Engineer: The binder covers a mostly helical surface, with hydrophobic side chains flanked by charged ones, on a cold-shock DNA-binding domain protein from Actinomycetaceae.

The target sequence is: MPTGKVKFFDEKKGFGFIAGDDGAEVYFAASALPVGARVRAGTRVEFGVAETRRGPQALTVTPKAKVESLARKNRRKPEAMVPIVEDLIKILDKSSTQLRRGRYPDGGHRIAAALRALADDFDA

The starting nanobody is: QLQLVESGGGLVQAGGSMRLSCAASRNVDDLLMGWHRQAPGKQRELVAKIFVGTIEYADSVKGRFTISRDNTKNTVYLQMNSLKVEDTAVYYCAALDFPELKYYWGQGTQVTVSS

Structure prediction before any mutation:
């Protein structure tokens, strides 16, 4: 399904436009939204396009949920992350030396697990 | 989840030696293990860390202290030689569990070096 951002939505008139990631602007009526959904300029959406007599129109517009809010609440506090990040930097620095000598560092899968956990917290 | 218990501290004369032990409640092979210390009125500072085959020492203890581990006993050691009065502190065992990205700390053991 195409994706894009709501360019604007006029709640009183019940319509808006989507700026598609491909550069197209696509009209949608409020009826294309899920019941109770709210959108505004900048809301990311997935949408289904149909051809109508007046050109392309989004008949379904689904806001991308803010699933990241639970992940944000579960993130480690920045203060607690500082010493962990500092230790990982030191480990990676020593790993660079080992790589220059043609060897991967011992404990690589543990390092990988830490990097994945860190990425999840950063991207939340 | 992970418990660390230090032992081996006490009173020692300057120039003497002492070995600290840190018993862990589970396997320590893949953990970043270390020793930190805190002297009265000062901030806690790193003494030594060990991860797999990589070891780091604070400059103030290089050549005098040796960190090691015995994975069959889930224990990390700090051998302290040529002790100085400035080494007087509470010594803490620490472990970083990478999957959890969490540091664990022991209760500490007092080391007192008399002149």
């Amino acid at each position: 399904m195409p994706t894009g951002k709501v360019k604007f939505f006029d709640e009183k008139k019940g319509f808006g436009f989507i700026a598609g990631d491909d550069g197209a602007e696509v009209y949608f009526a409020a009826s294309a939204l899920p019941v109770g959904a709210r959108v505004r300029a900048g809301t990311r959406v997935e949408f289904g396009v149909a051809e109508t007599r007046r050109g392309p129109q989004a008949l379904t517009v689904t806001p991308k949920a803010k699933v990241e809010s639970l992940a944000r609440k579960n993130r480690r506090k920045p203060e607690a992350m500082v010493p962990i990040v500092e230790d990982l930097i030191k480990i990676l620095d020593k790993s660079s030396t080992q790589l220059r000598r043609g060897r991967y560092p011992d404990g690589g899968h543990r390092i990988a697990a830490a990097l994945r956990a860190l990425a999840d917290d950063f991207d939340a | 989840q992970l418990q660390l218990v230090e032992s081996g501290g006490g009173l020692v004369q300057a120039g003497g030696s002492m070995r600290l032990s840190c018993a862990a409640s589970r396997n320590v092979d893949d953990l970043l293990m270390g020793w930190h210390r805190q002297a009265p009125g000062k901030q806690r500072e790193l003494v030594a860390k060990i991860f797999v085959g990589t070891i780091e020492y604070a400059d103030s203890v290089k050549g005098r202290f040796t960190i090691s581990r015995d994975n069959t006993k889930n224990t990390v050691y700090l051998q302290m030689n040529s002790l100085k009065v400035e080494d007087t502190a509470v010594y803490y065992c620490a472990a970083l569990d990478f999957p959890e990205l969490k540091y664990y700390w022991g209760q500490g053991t007092q080391v007192t070096v008399s002149s």

How do they meet?

Analyst: Every structure and binding effect here is inferred by computation, not observed. Numbering runs sequentially along each chain, without an antibody scheme. The binder's CDR3 lays Leu96, Phe98 and Leu101 over a patch that includes target Ile84, Ile91 and Ala114, while its CDR2 sets Phe51 against target Ile91 and Ile111. Binder Asp30, Lys49 and Glu56 form salt bridges with target Arg110, Asp87 and Lys90, respectively.

Engineer: How does Leu96→Thr + Glu100→Asp + Leu101→Ile, all in CDR3, alter the interaction?

Analyst: The predicted interaction is diminished, so the starting design remains the reference. Both leucines originally rest on target Ile84, and Glu100 has a backbone hydrogen bond to target Arg76. The variant cannot be placed reliably, so contacts don't show which change is responsible.

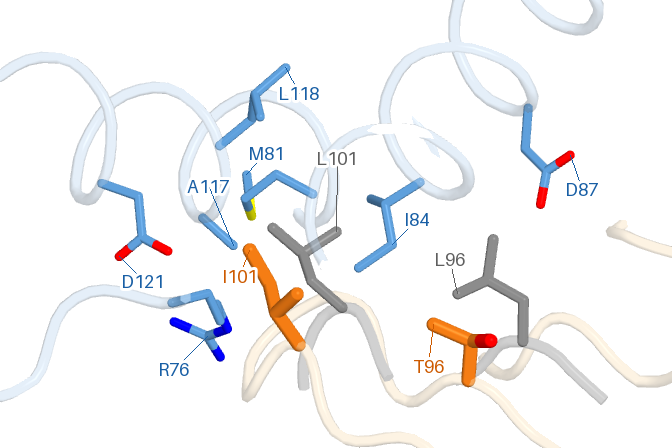
Leu101→Ile and Leu96→Thr near target Arg76, Ile84 and Asp87, with old side chains gray, new ones orange and target residues blue. In every panel, a dashed line is a polar contact in that particular model; the text counts only contacts that most of the models share.

Engineer: Does Leu101→Glu alone damage binding?

Analyst: It does; predicted binding suffers, and no dependable pose emerges. The leucine lies among target Ile84, Ala114, Ala117 and Leu118, and burying a carboxylate in those nonpolar surroundings is probably costly.

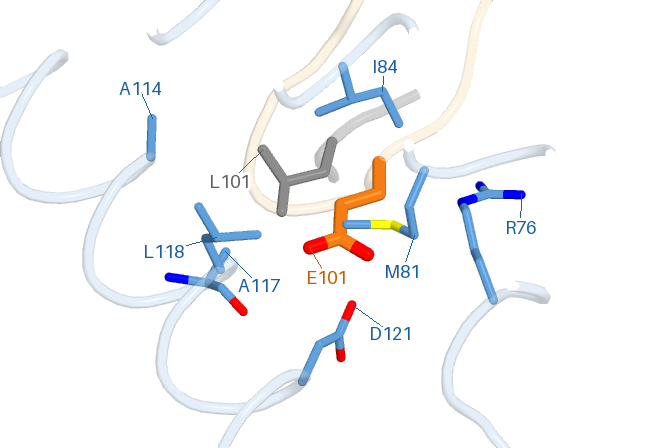
Leu101→Glu beside target Ile84, Ala114, Ala117 and Leu118.

Engineer: Is the Leu96→Val variant a stronger or weaker binder than the reference?

Analyst: Stronger in the prediction, and it becomes the reference. Where leucine leans on target Ile84, valine only grazes it and Asp87. Binder Phe98 now reaches target Ile84 and binder Leu101 reaches target Met81, although some contacts with target Arg76 and Ile111 go. The smaller hydrophobic side chain may let CDR3 settle differently.

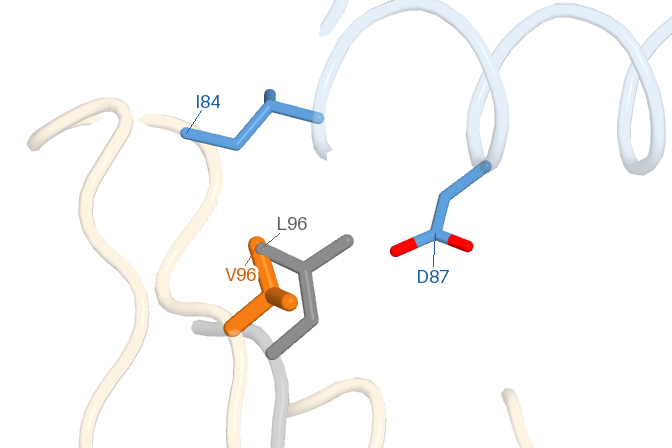
Leu96→Val next to target Ile84 and Asp87.

Engineer: With Tyr103→Arg in CDR3, does the binder hold on as well as before?

Analyst: Yes, and it is expected to hold even better, so the change is kept. Tyrosine touches target Pro83 and Ile84 and hydrogen-bonds to Asp87. Arginine trades these for a salt bridge to that aspartate, which may help in this setting, though removing the ring could also matter.

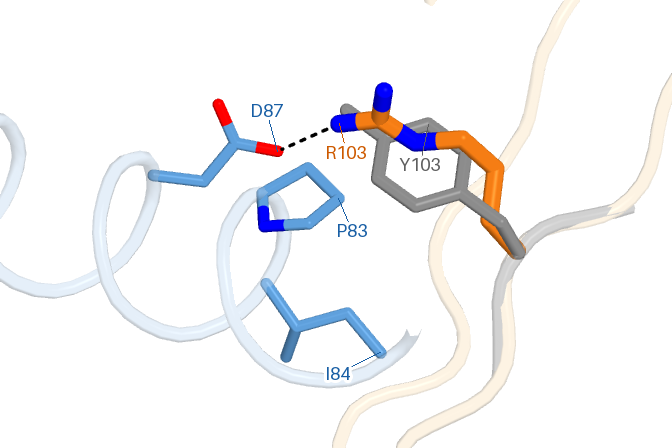
Tyr103→Arg with target Pro83, Ile84 and Asp87.

Engineer: Is Gly53→Asp + Val96→Ser + Lys102→Arg likely to reinforce the interaction?

Analyst: No, it is predicted to undermine it, and the reference stands. In CDR2, Asp53 brings a negative charge near target Asp106, where glycine has no lasting contact. Ser96 exchanges contact with target Ile84 for a hydrogen bond to Asp87, while CDR3's Arg102 lies against target Arg76 as lysine does. Repulsion or lost packing could contribute, but neither is isolated.

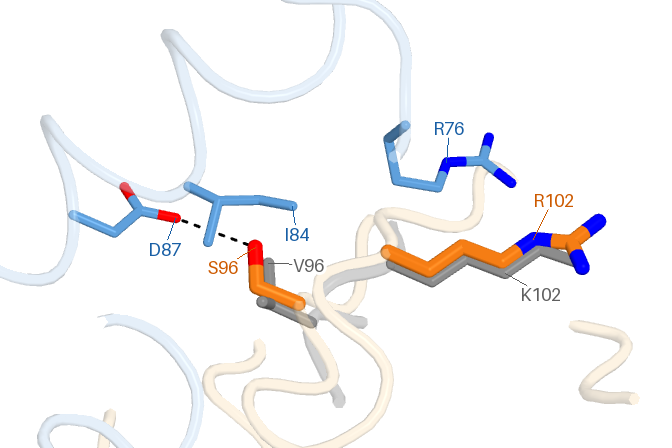
Lys102→Arg and Val96→Ser near target Arg76, Ile84 and Asp87.

Engineer: What does Asp29→Glu in CDR1 do to the interaction?

Analyst: It leaves the modelled interaction about the same, so Asp29 stays. Either acid forms a salt bridge with target Arg110, and losing the backbone hydrogen bond to that residue has little apparent cost.

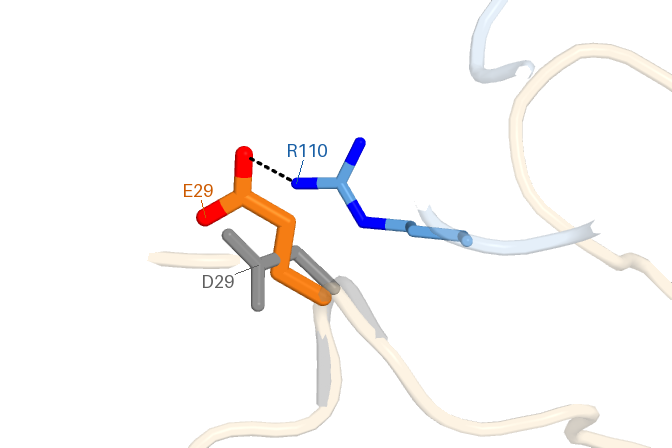
Asp29→Glu beside target Arg110.

Engineer: Does Gly53→Asp + Glu56→Ile + Lys102→Arg harm binding?

Analyst: It doesn't; computed binding improves, and all three changes carry forward. In CDR2, Ile56 replaces a salt bridge to target Lys90 with packing against Lys90 and Lys94, whose long hydrocarbon stems can suit a nonpolar partner. Binder Leu32 gains target Ile91, while binder Arg103 loses its salt bridge. The other two changes again sit near like charges and also appear in the rejected serine variant, so Ile56 is a plausible contributor, though not an isolated one.

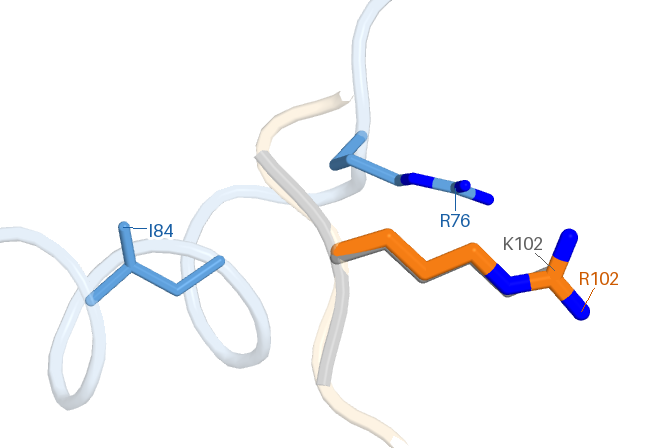
Lys102→Arg with target Arg76 and Ile84.

Engineer: Is Val96→Ser by itself stronger or weaker than this reference?

Analyst: Much weaker, by prediction. Serine again gives up target Ile84 for a hydrogen bond to Asp87, and binder Leu101 loses Ile84 too. Even the return of binder Arg103's salt bridge doesn't compensate, which suggests that nonpolar cover matters more here than added polar bonds.

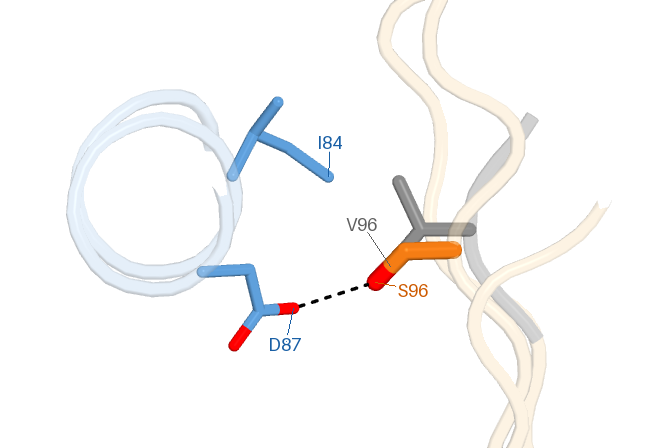
Val96→Ser next to target Ile84 and Asp87.

Engineer: Does the Val52→Asp variant, changed in CDR2, keep its hold on the target?

Analyst: Yes, about as well in the model, so the reference is unchanged. Aspartate keeps valine's contacts with target Gly107 and Arg110 and adds a salt bridge to the latter. The cost of stripping water from the charges may offset their attraction.

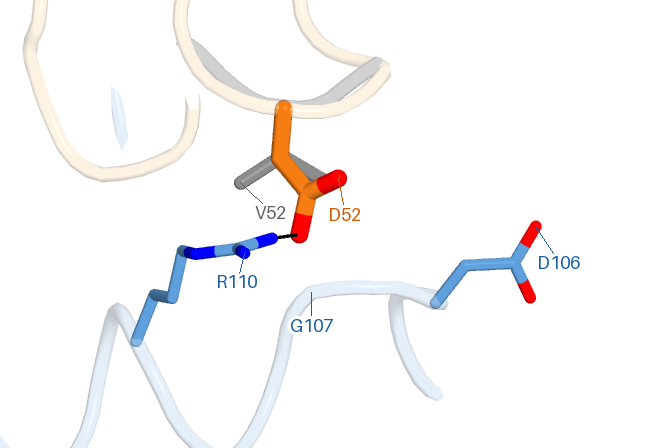
Val52→Asp near target Asp106, Gly107 and Arg110.

Engineer: Would Val28→Ile + Ile56→Glu + Arg102→Gln reinforce the interaction?

Analyst: No, it is expected to undermine it severely. Position 28 in CDR1 has no stable contact either way, and Gln102 replaces a like-charge pairing with a hydrogen bond to target Arg76. Glu56 regains its salt bridge to target Lys90 but loses the packing on both lysines, and binder Leu32 leaves target Ile91. That fits a preference for isoleucine at 56, although the changes come together.

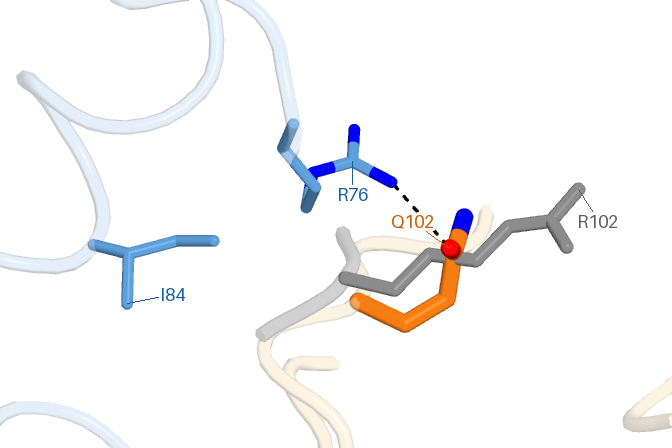
Arg102→Gln with target Arg76 and Ile84.

Engineer: How does Thr54→Ile in CDR2 affect the interaction?

Analyst: The predicted interaction is enhanced, giving a new reference. Both side chains lie against target Lys94, but isoleucine has no hydroxyl and probably suits the lysine's stem better. Neighbouring binder Asp53 also gains a hydrogen bond to target Gln98.

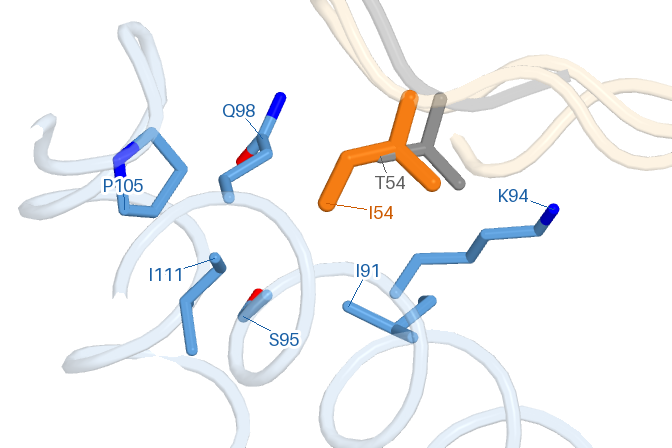
Thr54→Ile among target Ile91, Lys94, Ser95 and Gln98.

Engineer: Is binding damaged by Val28→Ile + Val52→Asp + Pro99→Lys?

Analyst: It isn't; modelled binding improves, and all three join the reference. Asp52 forms a salt bridge with target Arg110, Ile28 has no lasting contact, and CDR3's Lys99 only brushes target Ala117, as proline does. Since Asp52 alone makes little difference in the earlier background, the contacts don't settle where the gain comes from.

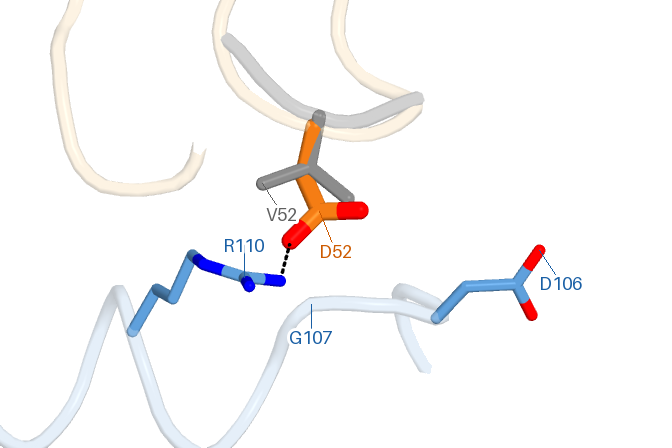
Val52→Asp beside target Asp106, Gly107 and Arg110.

Engineer: Does Leu32→Ile + Phe51→Trp + Glu100→Gln, one change in each CDR, make a stronger or weaker binder?

Analyst: A far weaker one, as computed. Ile32 keeps target Ile91 but loses Asp87, and Gln100 loses a faint contact with target Arg76. Trp51 meets the same residues as phenylalanine, yet binder Phe98 comes off target Ile91 and binder Val96 off target Ile84. The larger ring or the altered branching may disturb the hydrophobic fit.

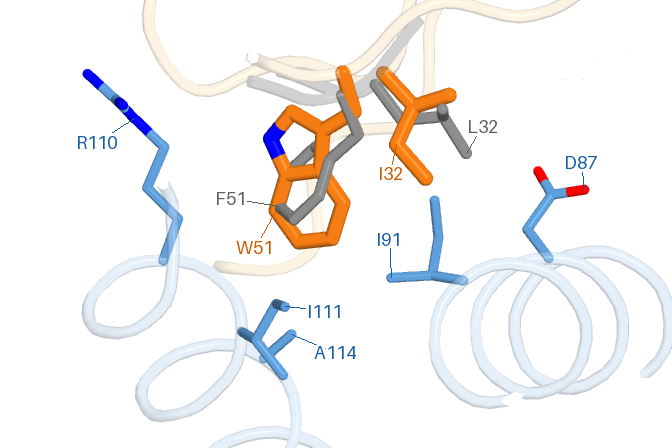
Phe51→Trp and Leu32→Ile near target Asp87, Ile91, Arg110 and Ile111.

Engineer: Does Lys49→Arg + Asp53→Asn + Ile56→Tyr hold on as well as the reference?

Analyst: No, its predicted hold is much poorer. Arg49 abandons the salt bridge to target Asp87 and sits by the positive Lys90. Asn53 hydrogen-bonds to target Asp106 but loses Gln98 and Pro105, and Tyr56 makes no consistent contact where isoleucine covers two lysines. Any of these CDR2 losses could matter.

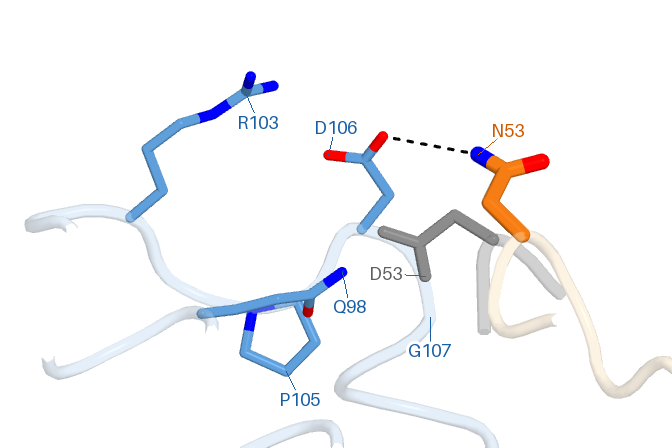
Asp53→Asn with target Gln98, Pro105 and Asp106.

Engineer: Is Asp29→Glu likely to reinforce the interaction in the present reference?

Analyst: No, the prediction leaves it much as it is, and Asp29 remains. Glutamate keeps the backbone hydrogen bond to target Arg110 and adds packing and a salt bridge. Binder Asp30 and Asp52 already pair with that arginine, so another partner may add little.

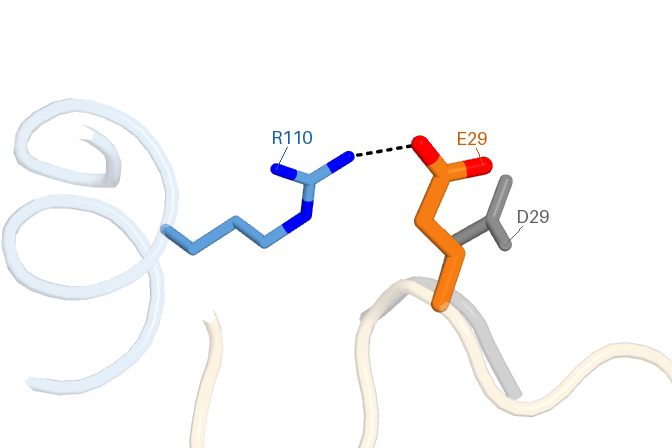
Asp29→Glu next to target Arg110.

Engineer: How does the binder's Arg103→Glu alter the interaction?

Analyst: The computed interaction is essentially unaltered, so arginine stays. Both touch target Pro83. Glutamate sits near the like charge of target Asp87, while binder Leu46 gains contact with target Lys90. In this reference the arginine has no salt bridge to lose, which may explain why reversing its charge is tolerated.

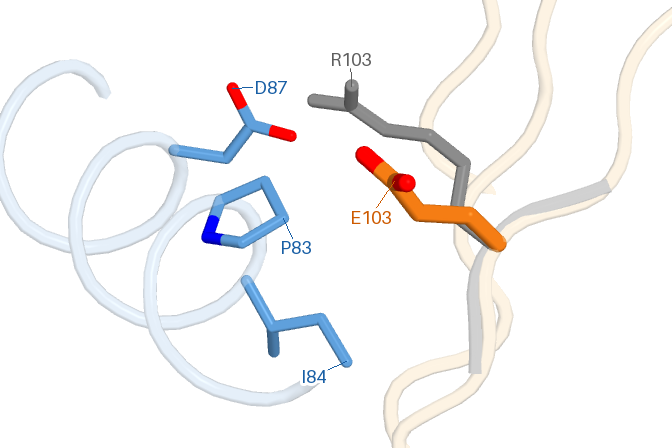
Arg103→Glu near target Pro83, Ile84 and Asp87.

Engineer: Does Asp29→Glu + Ile56→Glu + Leu101→Phe hurt binding?

Analyst: It does; predicted binding suffers. Glu29 stays on target Arg110 and is about neutral alone, so suspicion falls on the others. Glu56 still lies against target Lys90 and Lys94 but is more polar. Phe101 keeps leucine's contacts and adds target Leu118, though its bulk may strain the fit. Their effects can't be separated.

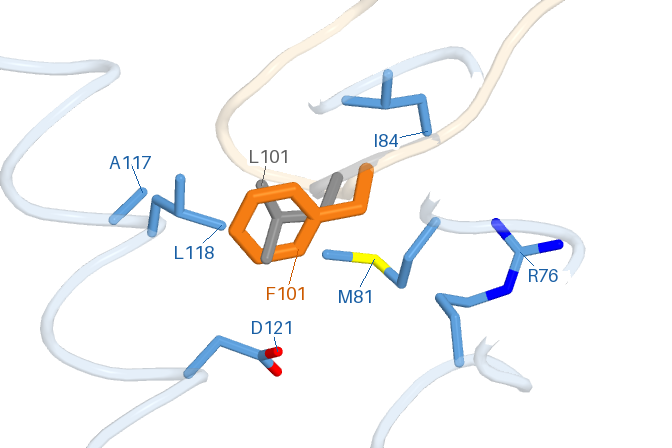
Leu101→Phe among target Met81, Ile84, Ala117 and Leu118.

Engineer: Which design comes out best overall?

Analyst: The one carrying Val28→Ile + Val52→Asp + Gly53→Asp + Thr54→Ile + Glu56→Ile + Leu96→Val + Pro99→Lys + Lys102→Arg + Tyr103→Arg. It is predicted to bind far better than the start, with a confidently modelled interface.

Its sequence is: QLQLVESGGGLVQAGGSMRLSCAASRNIDDLLMGWHRQAPGKQRELVAKIFDDIIIYADSVKGRFTISRDNTKNTVYLQMNSLKVEDTAVYYCAAVDFKELRRYWGQGTQVTVSS

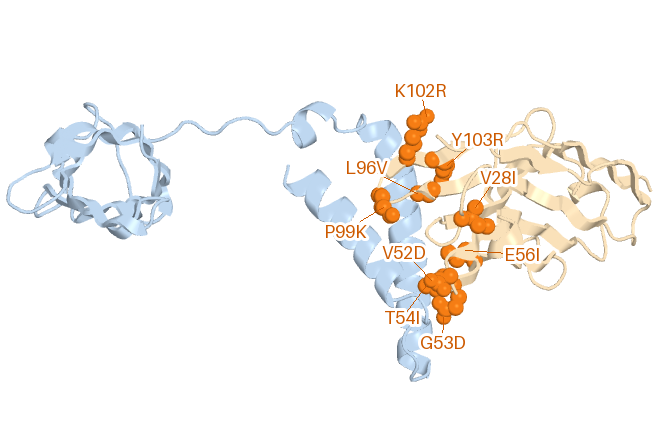
The whole final complex, with the target pale blue, the binder pale orange and side chains that differ from the start as orange spheres.

Engineer: What does this target want from a binder?

Analyst: The predictions favor closely fitted hydrophobic cover. Binder Val96, Phe98 and Leu101 gather around target Ile84, and binder Leu32 and Phe51 cover target Ile91. Isoleucines at binder 54 and 56 lie along target Lys94, with Ile56 also reaching target Lys90. Valine at 96 and isoleucine at 54 each have the support of a single change.

Around that core, the favored design pairs binder Lys49 with target Asp87 and binder Asp30 and Asp52 with target Arg110, while binder Asp53 hydrogen-bonds to target Gln98. Binder position 29 accepts either acid. At binder 103, arginine is favored over tyrosine, but its positive charge appears dispensable in the final design.

The predictions argue most directly against serine at 96 and glutamate at 101. Less certainly, because the changes come in groups, they disfavor glutamate or tyrosine at 56, arginine at 49 and bulkier side chains at 51 or 101. Overall, they favor keeping nonpolar packing over trading it for an extra hydrogen bond or salt bridge.